# Editing a nanobody against a Bacteroidota thioredoxin domain protein

The surface this nanobody covers consists of a glycine-rich helix end, the loop that follows it, and the target's C-terminal helix and tail. The target is a thioredoxin domain-containing protein from Bacteroidota.

Target sequence: MTDSLKQKIATEKGLIAYFYSDRCAPCISLRPKVSQMVGGGFPGMGLVFINSEDHPETTAHFSVFANPAIIVFFEGKEYRRYSKYISINELGGDIERIYTMVFE

Starting nanobody: QVQLVESGGGLVQAGGSLRLSCAASGFTVSERRMHWYRQAPGKEREWVAAIGIYGNIAHYADSVKGRFTISRDNAKNTVYLQMNSLKPEDTAVYYCNVRIRREDGRVESYWGQGTQVTVSS

Predicted structure:
């Protein structure tokens, strides 16, 4: 998982990495909202879901210490990261600010 | 079926104003990022402005910043481009655009037929 995620970060113009746990109820409720945000608002963004329990080495490599966690990458570089109390409107607004420059 | 219909173009003297409209059907404009592009004779189509979903953040090409304003009216399912302080170099066909991800994962662009704006000196 770690190497495949690193390759996606390096090759895609924009990528959202979503770290979750099956024991995390907020993770389960937030996941469909993130999927809808990307599909409807930011169709050029890639979206990857990482189960932190199944991939502890990947979770550690990216310094993820709590679930849910979202890391947003543009052009191979980390742009922003979010954990615990993630607002879809804040996440969407932050992506809005740069998406046009990257995908236009 | 996704459709975009531009209107409001015309002939205007330099320094004048026009408001373009883009009436949309087959999707809800409040749920999508909406764009204006333009194409002058003999040139490639260029991006002019975009309006986002989250926070209604607007973005503009440097050549139009401060003169053009993009907005939307969700009740009419319509996007507008208010063009002030028009210059002869703004002469172009103006196009509305939306990009939609299809179920197979491909992103498709949808365009209107365009509306002509001619700015005389």
């Amino acid at each position: 998982m770690t190497d495949s995620l690193k390759q996606k970060i390096a090759t895609e113009k924009g990528l959202i990495a979503y770290f979750y746990s099956d024991r995390c109820a907020p993770c389960i409720s937030l996941r469909p909202k993130v999927s809808q945000m990307v599909g409807g608002g930011f169709p050029g963004m890639g979206l990857v879901f990482i189960n932190s329990e199944d991939h502890p080495e990947t979770t550690a490599h990216f310094s993820v210490f709590a679930n849910p966690a979202i890391i947003v990458f543009f052009e191979g570089k980390e742009y922003r990261r979010y954990s615990k109390y993630i607002s879809i409107n804040e996440l969407g607004g932050d992506i809005e600010r740069i998406y046009t420059m990257v995908f236009e | 079926q996704v459709q975009l219909v531009e209107s409001g173009g015309g002939l205007v003297q330099a320094g004048g104003s026009l408001r373009l409209s883009c009436a949309a059907s087959g999707f809800t404009v409040s749920e999508r990022r909406m764009h204006w592009y333009r194409q002058a004779p003999g040139k490639e189509r260029e991006w002019v402005a975009a309006i986002g979903i989250y926070g209604n953040i607007a973005h503009y090409a440097d050549s139009v910043k401060g003169r053009f304003t993009i907005s939307r009216d969700n009740a009419k399912n319509t996007v507008y481009l208010q063009m002030n302080s028009l210059k002869p170099e703004d002469t172009a066909v103006y196009y509305c655009n939306v990009r939609i991800r299809r179920e197979d994962g491909r992103v498709e662009s949808y365009w209107g037929q365009g509306t002509q704006v001619t700015v005389s000196s």

All structures and binding effects here, however plausible, are computed rather than measured. Numbering is sequential along each chain, not by an antibody scheme. Each candidate is compared with the incumbent, the best design so far. Edited residues belong to the binder, and the residues they touch belong to the target.

## Arg32Asp + Ala50Gly

Arg32 in CDR1 rests on Gly40, and Ala50 in CDR2 grazes Thr100. Do these edits disrupt association?

Yes, association is predicted to weaken. No reliable pose emerges, and neither the charge reversal nor the lost methyl group can be singled out.

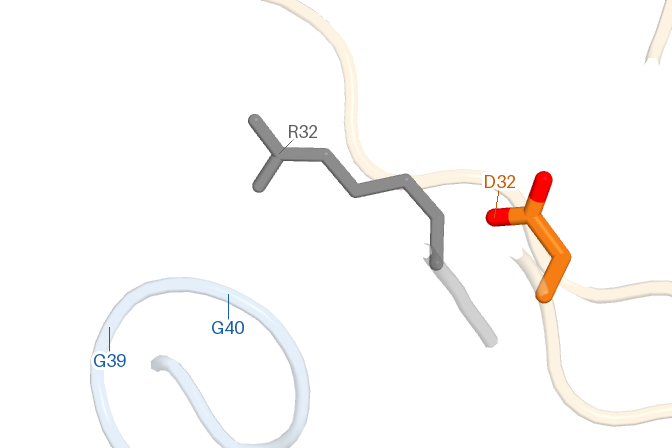
Arg32Asp near target Gly39 and Gly40, with the old side chain gray, the new one orange and target residues blue. Each close-up shows one of several predicted models, with close polar atoms joined by dashes; the description keeps to bonds found in a majority of the models.

## Ile53Lys + Arg101Met

Ile53 in CDR2 lies against Gly41, its backbone hydrogen-bonding to Glu96. Arg101 in CDR3 hydrogen-bonds to the backbones of Pro43 and Met45. What happens to affinity?

Predicted affinity falls, and the pose becomes uncertain. Methionine cannot replace arginine's side-chain hydrogen bonds, though the lysine may also contribute.

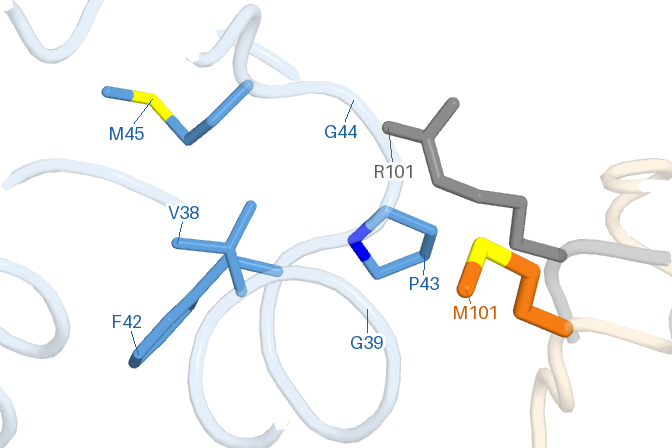
Arg101Met beside target Pro43, Gly44 and Met45.

## Arg99Lys

The binder's Arg99, in CDR3, forms a salt bridge with target Glu104. What binding outcome should we expect?

Binding likely improves, and this candidate becomes the incumbent. Lysine only brushes Pro43 and Glu104, but binder Arg33 gains a backbone hydrogen bond with Gly40, and binder His59 a hydrogen bond to Glu96. The smaller cation may let its neighbors settle better.

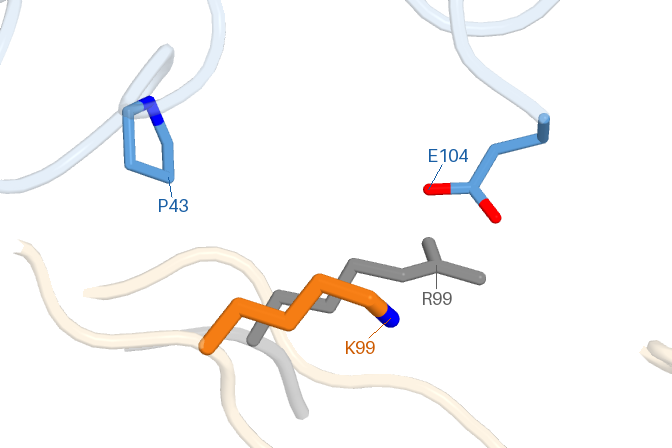
Arg99Lys with target Pro43 and Glu104.

## Gly52Lys + Ile53Arg

In CDR2, Gly52 lightly touches Glu96 and Ile53 sits on Gly41. Does this pair disrupt association?

Yes, severely in the prediction, with no dependable pose. Two long, adjacent cations may crowd the site, even with a glutamate nearby.

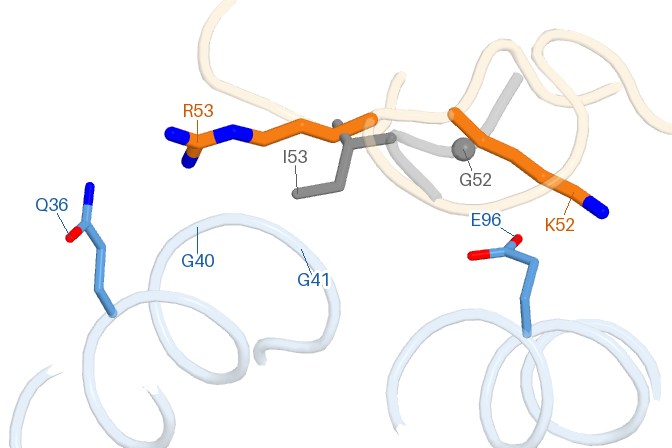
Gly52Lys + Ile53Arg near target Gly40, Gly41 and Glu96.

## Arg33Lys

Arg33 in CDR1 contacts Gly40, Gly41 and target Tyr99, forms a salt bridge with Glu96 and hydrogen-bonds to Thr100. What does lysine do to affinity?

It sharply reduces predicted affinity, leaving no trustworthy pose. Charge alone seems insufficient: arginine's flat guanidinium group can engage several partners at once.

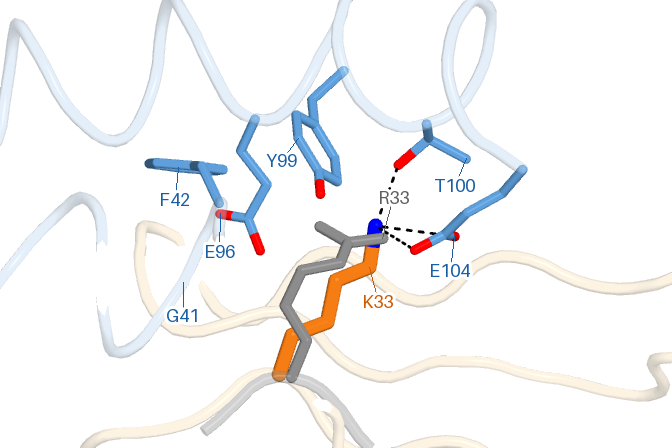
Arg33Lys among target Gly41, Glu96, Tyr99 and Thr100.

## Tyr54Leu

Tyr54 in CDR2 lies against Met37, Phe42 and Gly92. How should leucine compare?

It likely binds better, and the edit is kept. Leucine retains Met37 and Gly92, while binder Arg33 gains a hydrogen bond to the Gly41 backbone. A compact hydrophobic group may fit between these helices more easily than a ring.

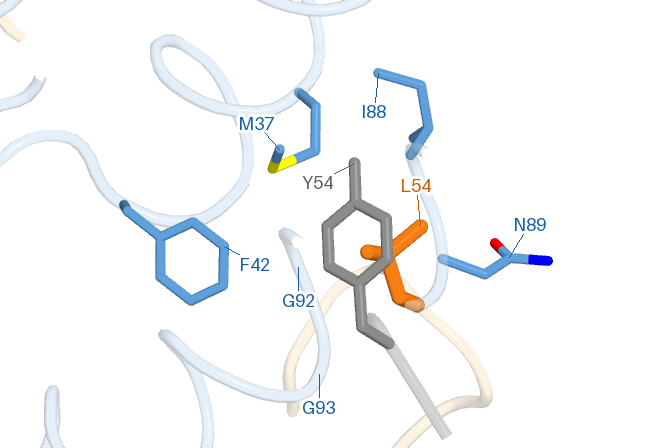
Tyr54Leu beside target Met37, Phe42 and Gly92.

## Val107Ser

Val107 in CDR3 just reaches Pro43. Does serine disrupt association?

Yes, modelled association suffers. Serine hydrogen-bonds to the Pro43 backbone, and binder Arg33 and His35 gain bonds to Glu104. However, Arg33 loses its bond to Gly41, and binder Tyr37 its bond to Glu104. The exchange is apparently unfavorable.

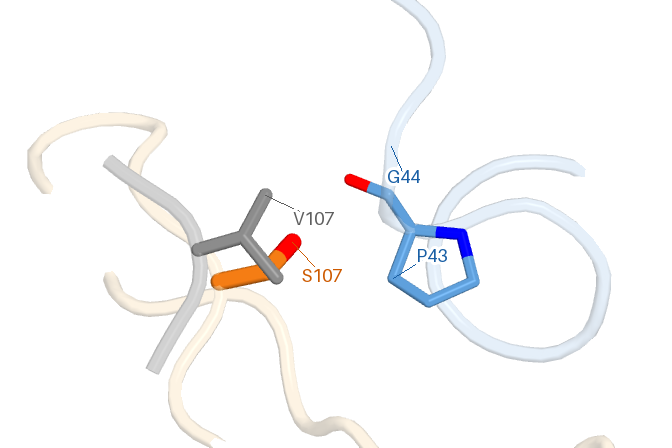
Val107Ser near target Pro43 and Gly44.

## Ile53Tyr + Val107Ala

Ile53 now covers Met37, Gly40 and Gly41, while Val107 skims Pro43. What do these edits do to affinity?

They lower predicted affinity. Tyrosine keeps Met37 and Gly41, and alanine settles on Pro43. Binder Tyr37 again loses its bond to Glu104, a possible cost that cannot be assigned to either edit.

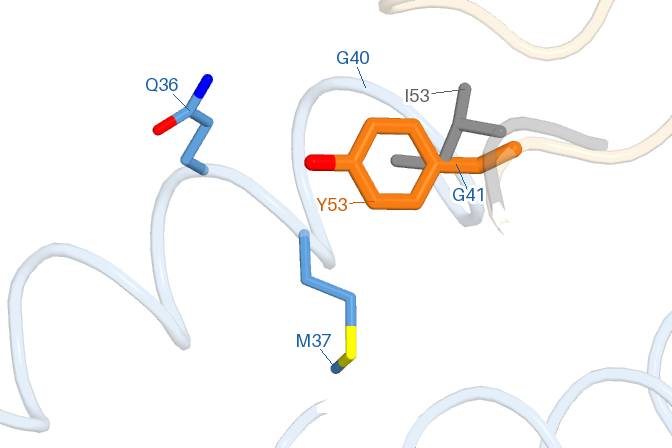
Ile53Tyr against target Met37, Gly40 and Gly41.

## Gly52Arg + Leu54Pro

Gly52 sits at the edge of Glu96, and Leu54 contacts Met37 and Gly92. What is the expected outcome?

Binding is likely impaired. Arginine gains a salt bridge with Glu96 and a hydrogen bond to the Gly92 backbone, but proline scarcely reaches the target, and binder Ile53 and Ile57 lose contacts. The pair may reshape CDR2 at a cost the new bonds cannot repay.

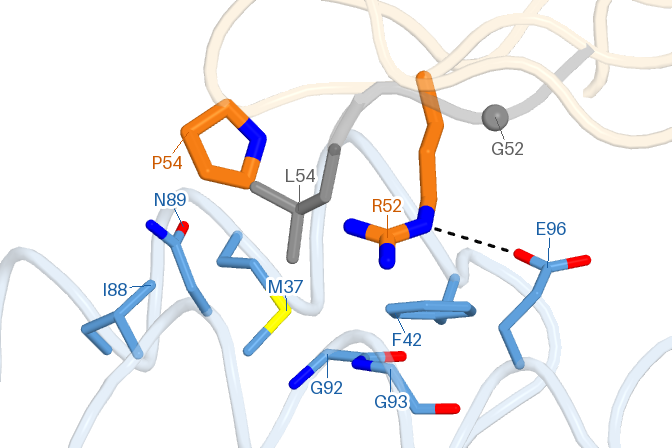
Gly52Arg + Leu54Pro near target Met37, Gly92 and Glu96.

## Leu54Ile

Leu54 bridges Met37 and Gly92. Does its isomer disrupt association?

No, predicted association is about the same, and the incumbent stays. Isoleucine keeps only Gly92, suggesting some latitude in the shape of a medium aliphatic side chain here.

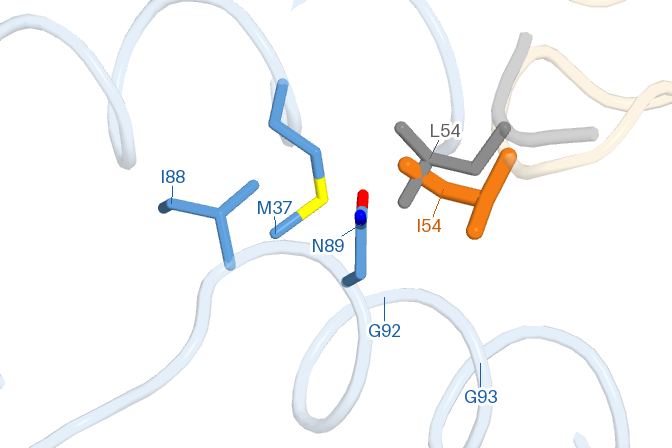
Leu54Ile beside target Met37 and Gly92.

## His35Tyr + Ile57Val

His35 in CDR1 leans on Glu104, and Ile57 in CDR2 on Glu96. What happens to affinity?

Predicted affinity rises, and both edits are carried forward. Tyrosine adds a hydrogen bond to Glu104, while valine preserves the Glu96 contact. The hydroxyl is a plausible cause, but neither edit is tested alone.

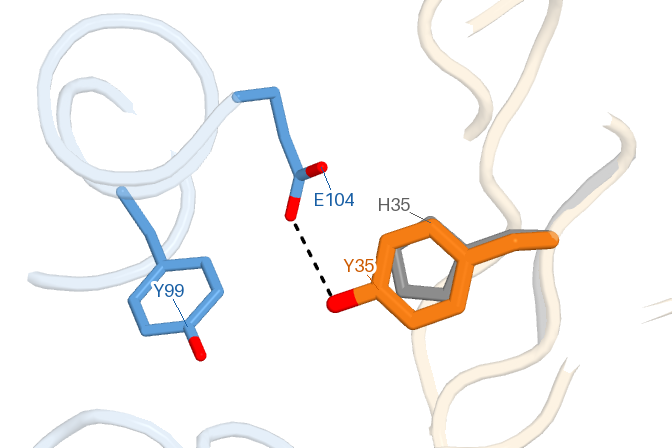
His35Tyr with target Tyr99 and Glu104.

## His59Val

His59 in CDR2 hydrogen-bonds to Glu96 and rests against it and Thr100. How should valine fare?

It likely binds less well. Only the Thr100 contact survives, so losing a hydrogen-bond donor beside the carboxylate probably explains the decline.

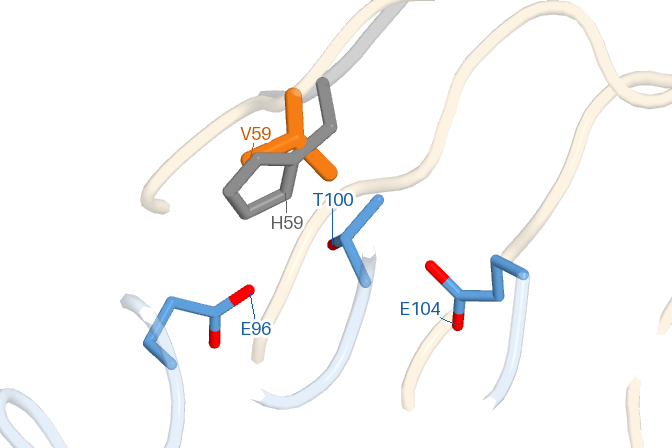
His59Val near target Glu96 and Thr100.

## Glu31Lys + Asp104Ser

Glu31 in CDR1 grazes Gln36, Gly40 and Gly41. The binder's Asp104, in CDR3, has no lasting contact. Do these edits disrupt association?

No, computed association is essentially unaffected, and neither is kept. Both positions remain peripheral, which probably explains their tolerance of changed charge.

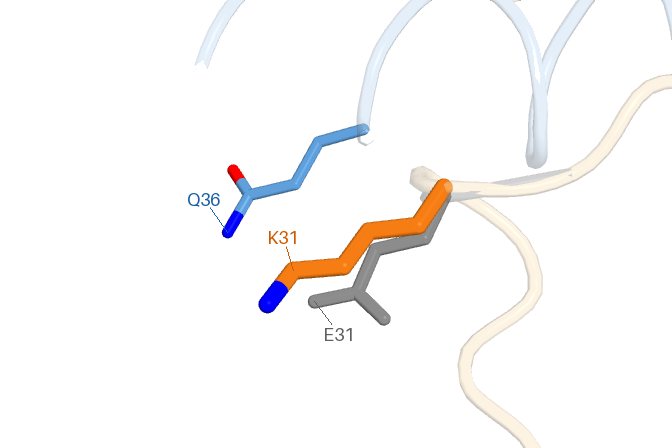
Glu31Lys near target Gln36.

## Arg33Leu

Arg33 now bonds to Gly40, Gly41, Glu96 and Thr100, and lies against target Tyr99. What does leucine do to affinity?

Predicted affinity drops steeply, with no convincing pose. A hydrocarbon side chain cannot supply the salt bridge or the hydrogen bonds that probably anchor this site.

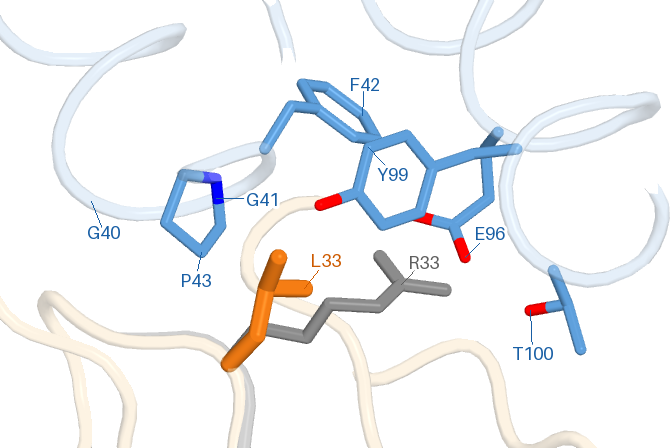
Arg33Leu, laid onto the earlier design's pose, among target Gly41, Glu96, Tyr99 and Thr100.

## Tyr35Arg + Leu54Tyr

Tyr35 hydrogen-bonds to Glu104, and Leu54 touches Met37 and Gly92. What outcome should we expect?

Binding is likely much worse. Arginine forms a salt bridge with Glu104 and tyrosine adds Phe42 and Asn89, yet binder Arg33 loses its bond to Gly41. That reverses the gain seen with Tyr54Leu, so the ring may be partly responsible, though the arginine's share is unknown.

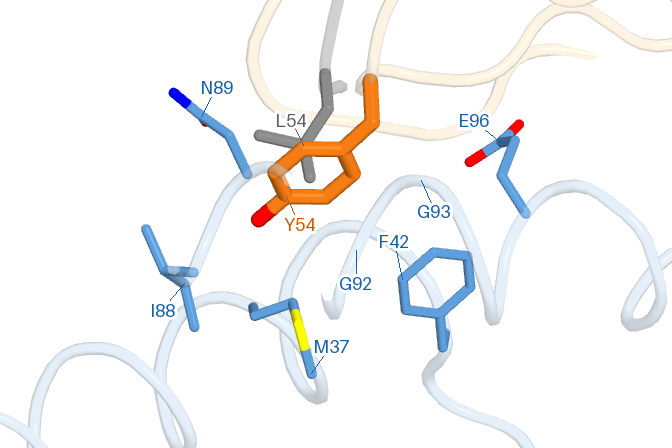
Leu54Tyr among target Met37, Phe42, Asn89 and Gly92.

## Arg33Asp

Arg33 links the glycine-rich helix end to Glu96 and Thr100. Does aspartate disrupt association?

Yes, predicted association is badly disrupted. The binder takes a different pose, with aspartate touching Pro43 and hydrogen-bonding to target Tyr99. A short acid cannot reproduce arginine's network and may be repelled by Glu96.

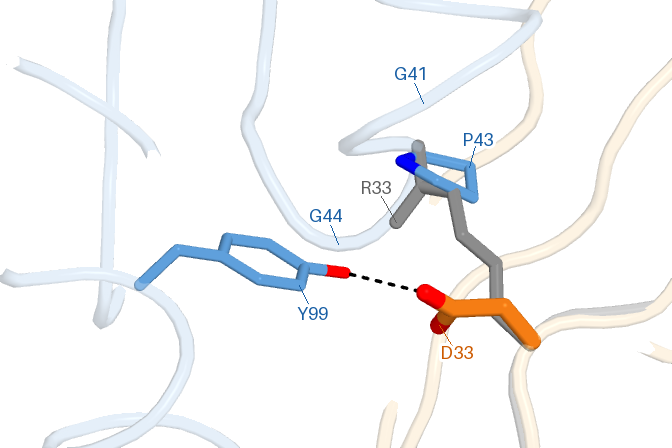
Arg33Asp, with the old binder laid onto the new pose, near target Pro43 and Tyr99.

## Ile53Val + Arg106Pro

Ile53 rests on Met37 and Gly41, while Arg106 in CDR3 makes no persistent contact. What happens to affinity?

Predicted affinity hardly changes, so the incumbent stands. Valine keeps Gly41 and proline stays off the target. Binder Arg32 gains a hydrogen bond to the Gly39 backbone, perhaps offsetting the lost Met37 contact.

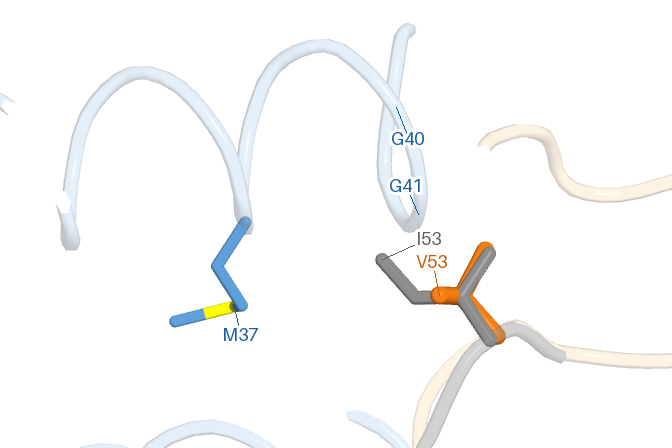
Ile53Val beside target Met37, Gly40 and Gly41.

## Arg32Leu

Arg32 only brushes Gly39 and Gly40 in the incumbent. How should leucine compare?

Binding is likely impaired, although leucine lies snugly on Gly40. The contacts do not explain this result.

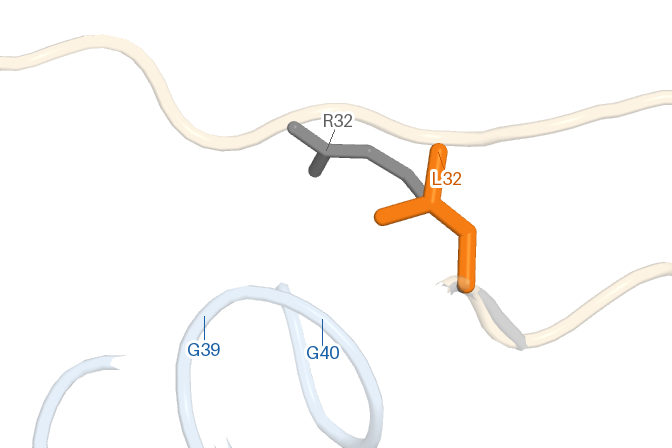
Arg32Leu near target Gly39 and Gly40.

## What this target wants from a binder

The best design carries His35Tyr + Tyr54Leu + Ile57Val + Arg99Lys. It is predicted to bind far better than the start, with moderate confidence in the modelled interface.

Its sequence: QVQLVESGGGLVQAGGSLRLSCAASGFTVSERRMYWYRQAPGKEREWVAAIGILGNVAHYADSVKGRFTISRDNAKNTVYLQMNSLKPEDTAVYYCNVKIRREDGRVESYWGQGTQVTVSS

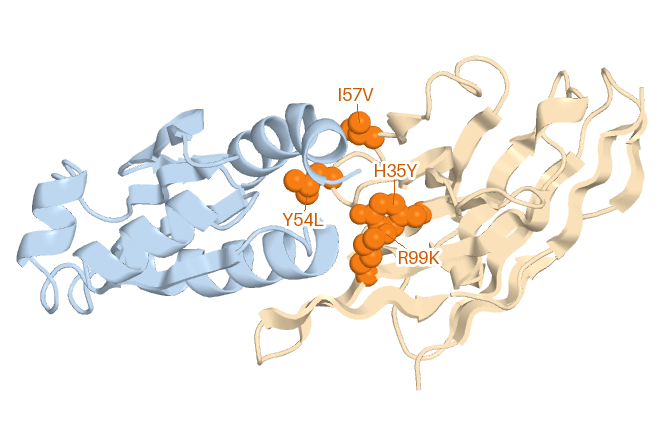
The final complex, with the target pale blue, the binder pale orange and side chains that differ from the start as orange spheres.

The predictions favor arginine at binder position 33 above all, joining the target's glycine-rich helix end to Glu96 and Thr100. Lysine, leucine and aspartate each fare far worse. They also favor hydrogen-bond donors around the target's acids: His59 for Glu96, and Tyr35 with framework Tyr37 for Glu104. Framework Trp47 covers Thr100 and Glu104, while Lys99, preferred to arginine, joins Arg101 at the target's Pro43 loop.

In CDR2, the predictions favor modest aliphatic side chains: leucine or isoleucine at 54, isoleucine or valine at 53, and valine at 57 as part of a paired edit. They argue against replacing Arg32, His59 or Val107 with the residues tried and, on evidence from pairs only, against long cations at 52 and 53. Several candidates gain a salt bridge yet are predicted to bind worse, so a new contact is best weighed against what its neighbors lose.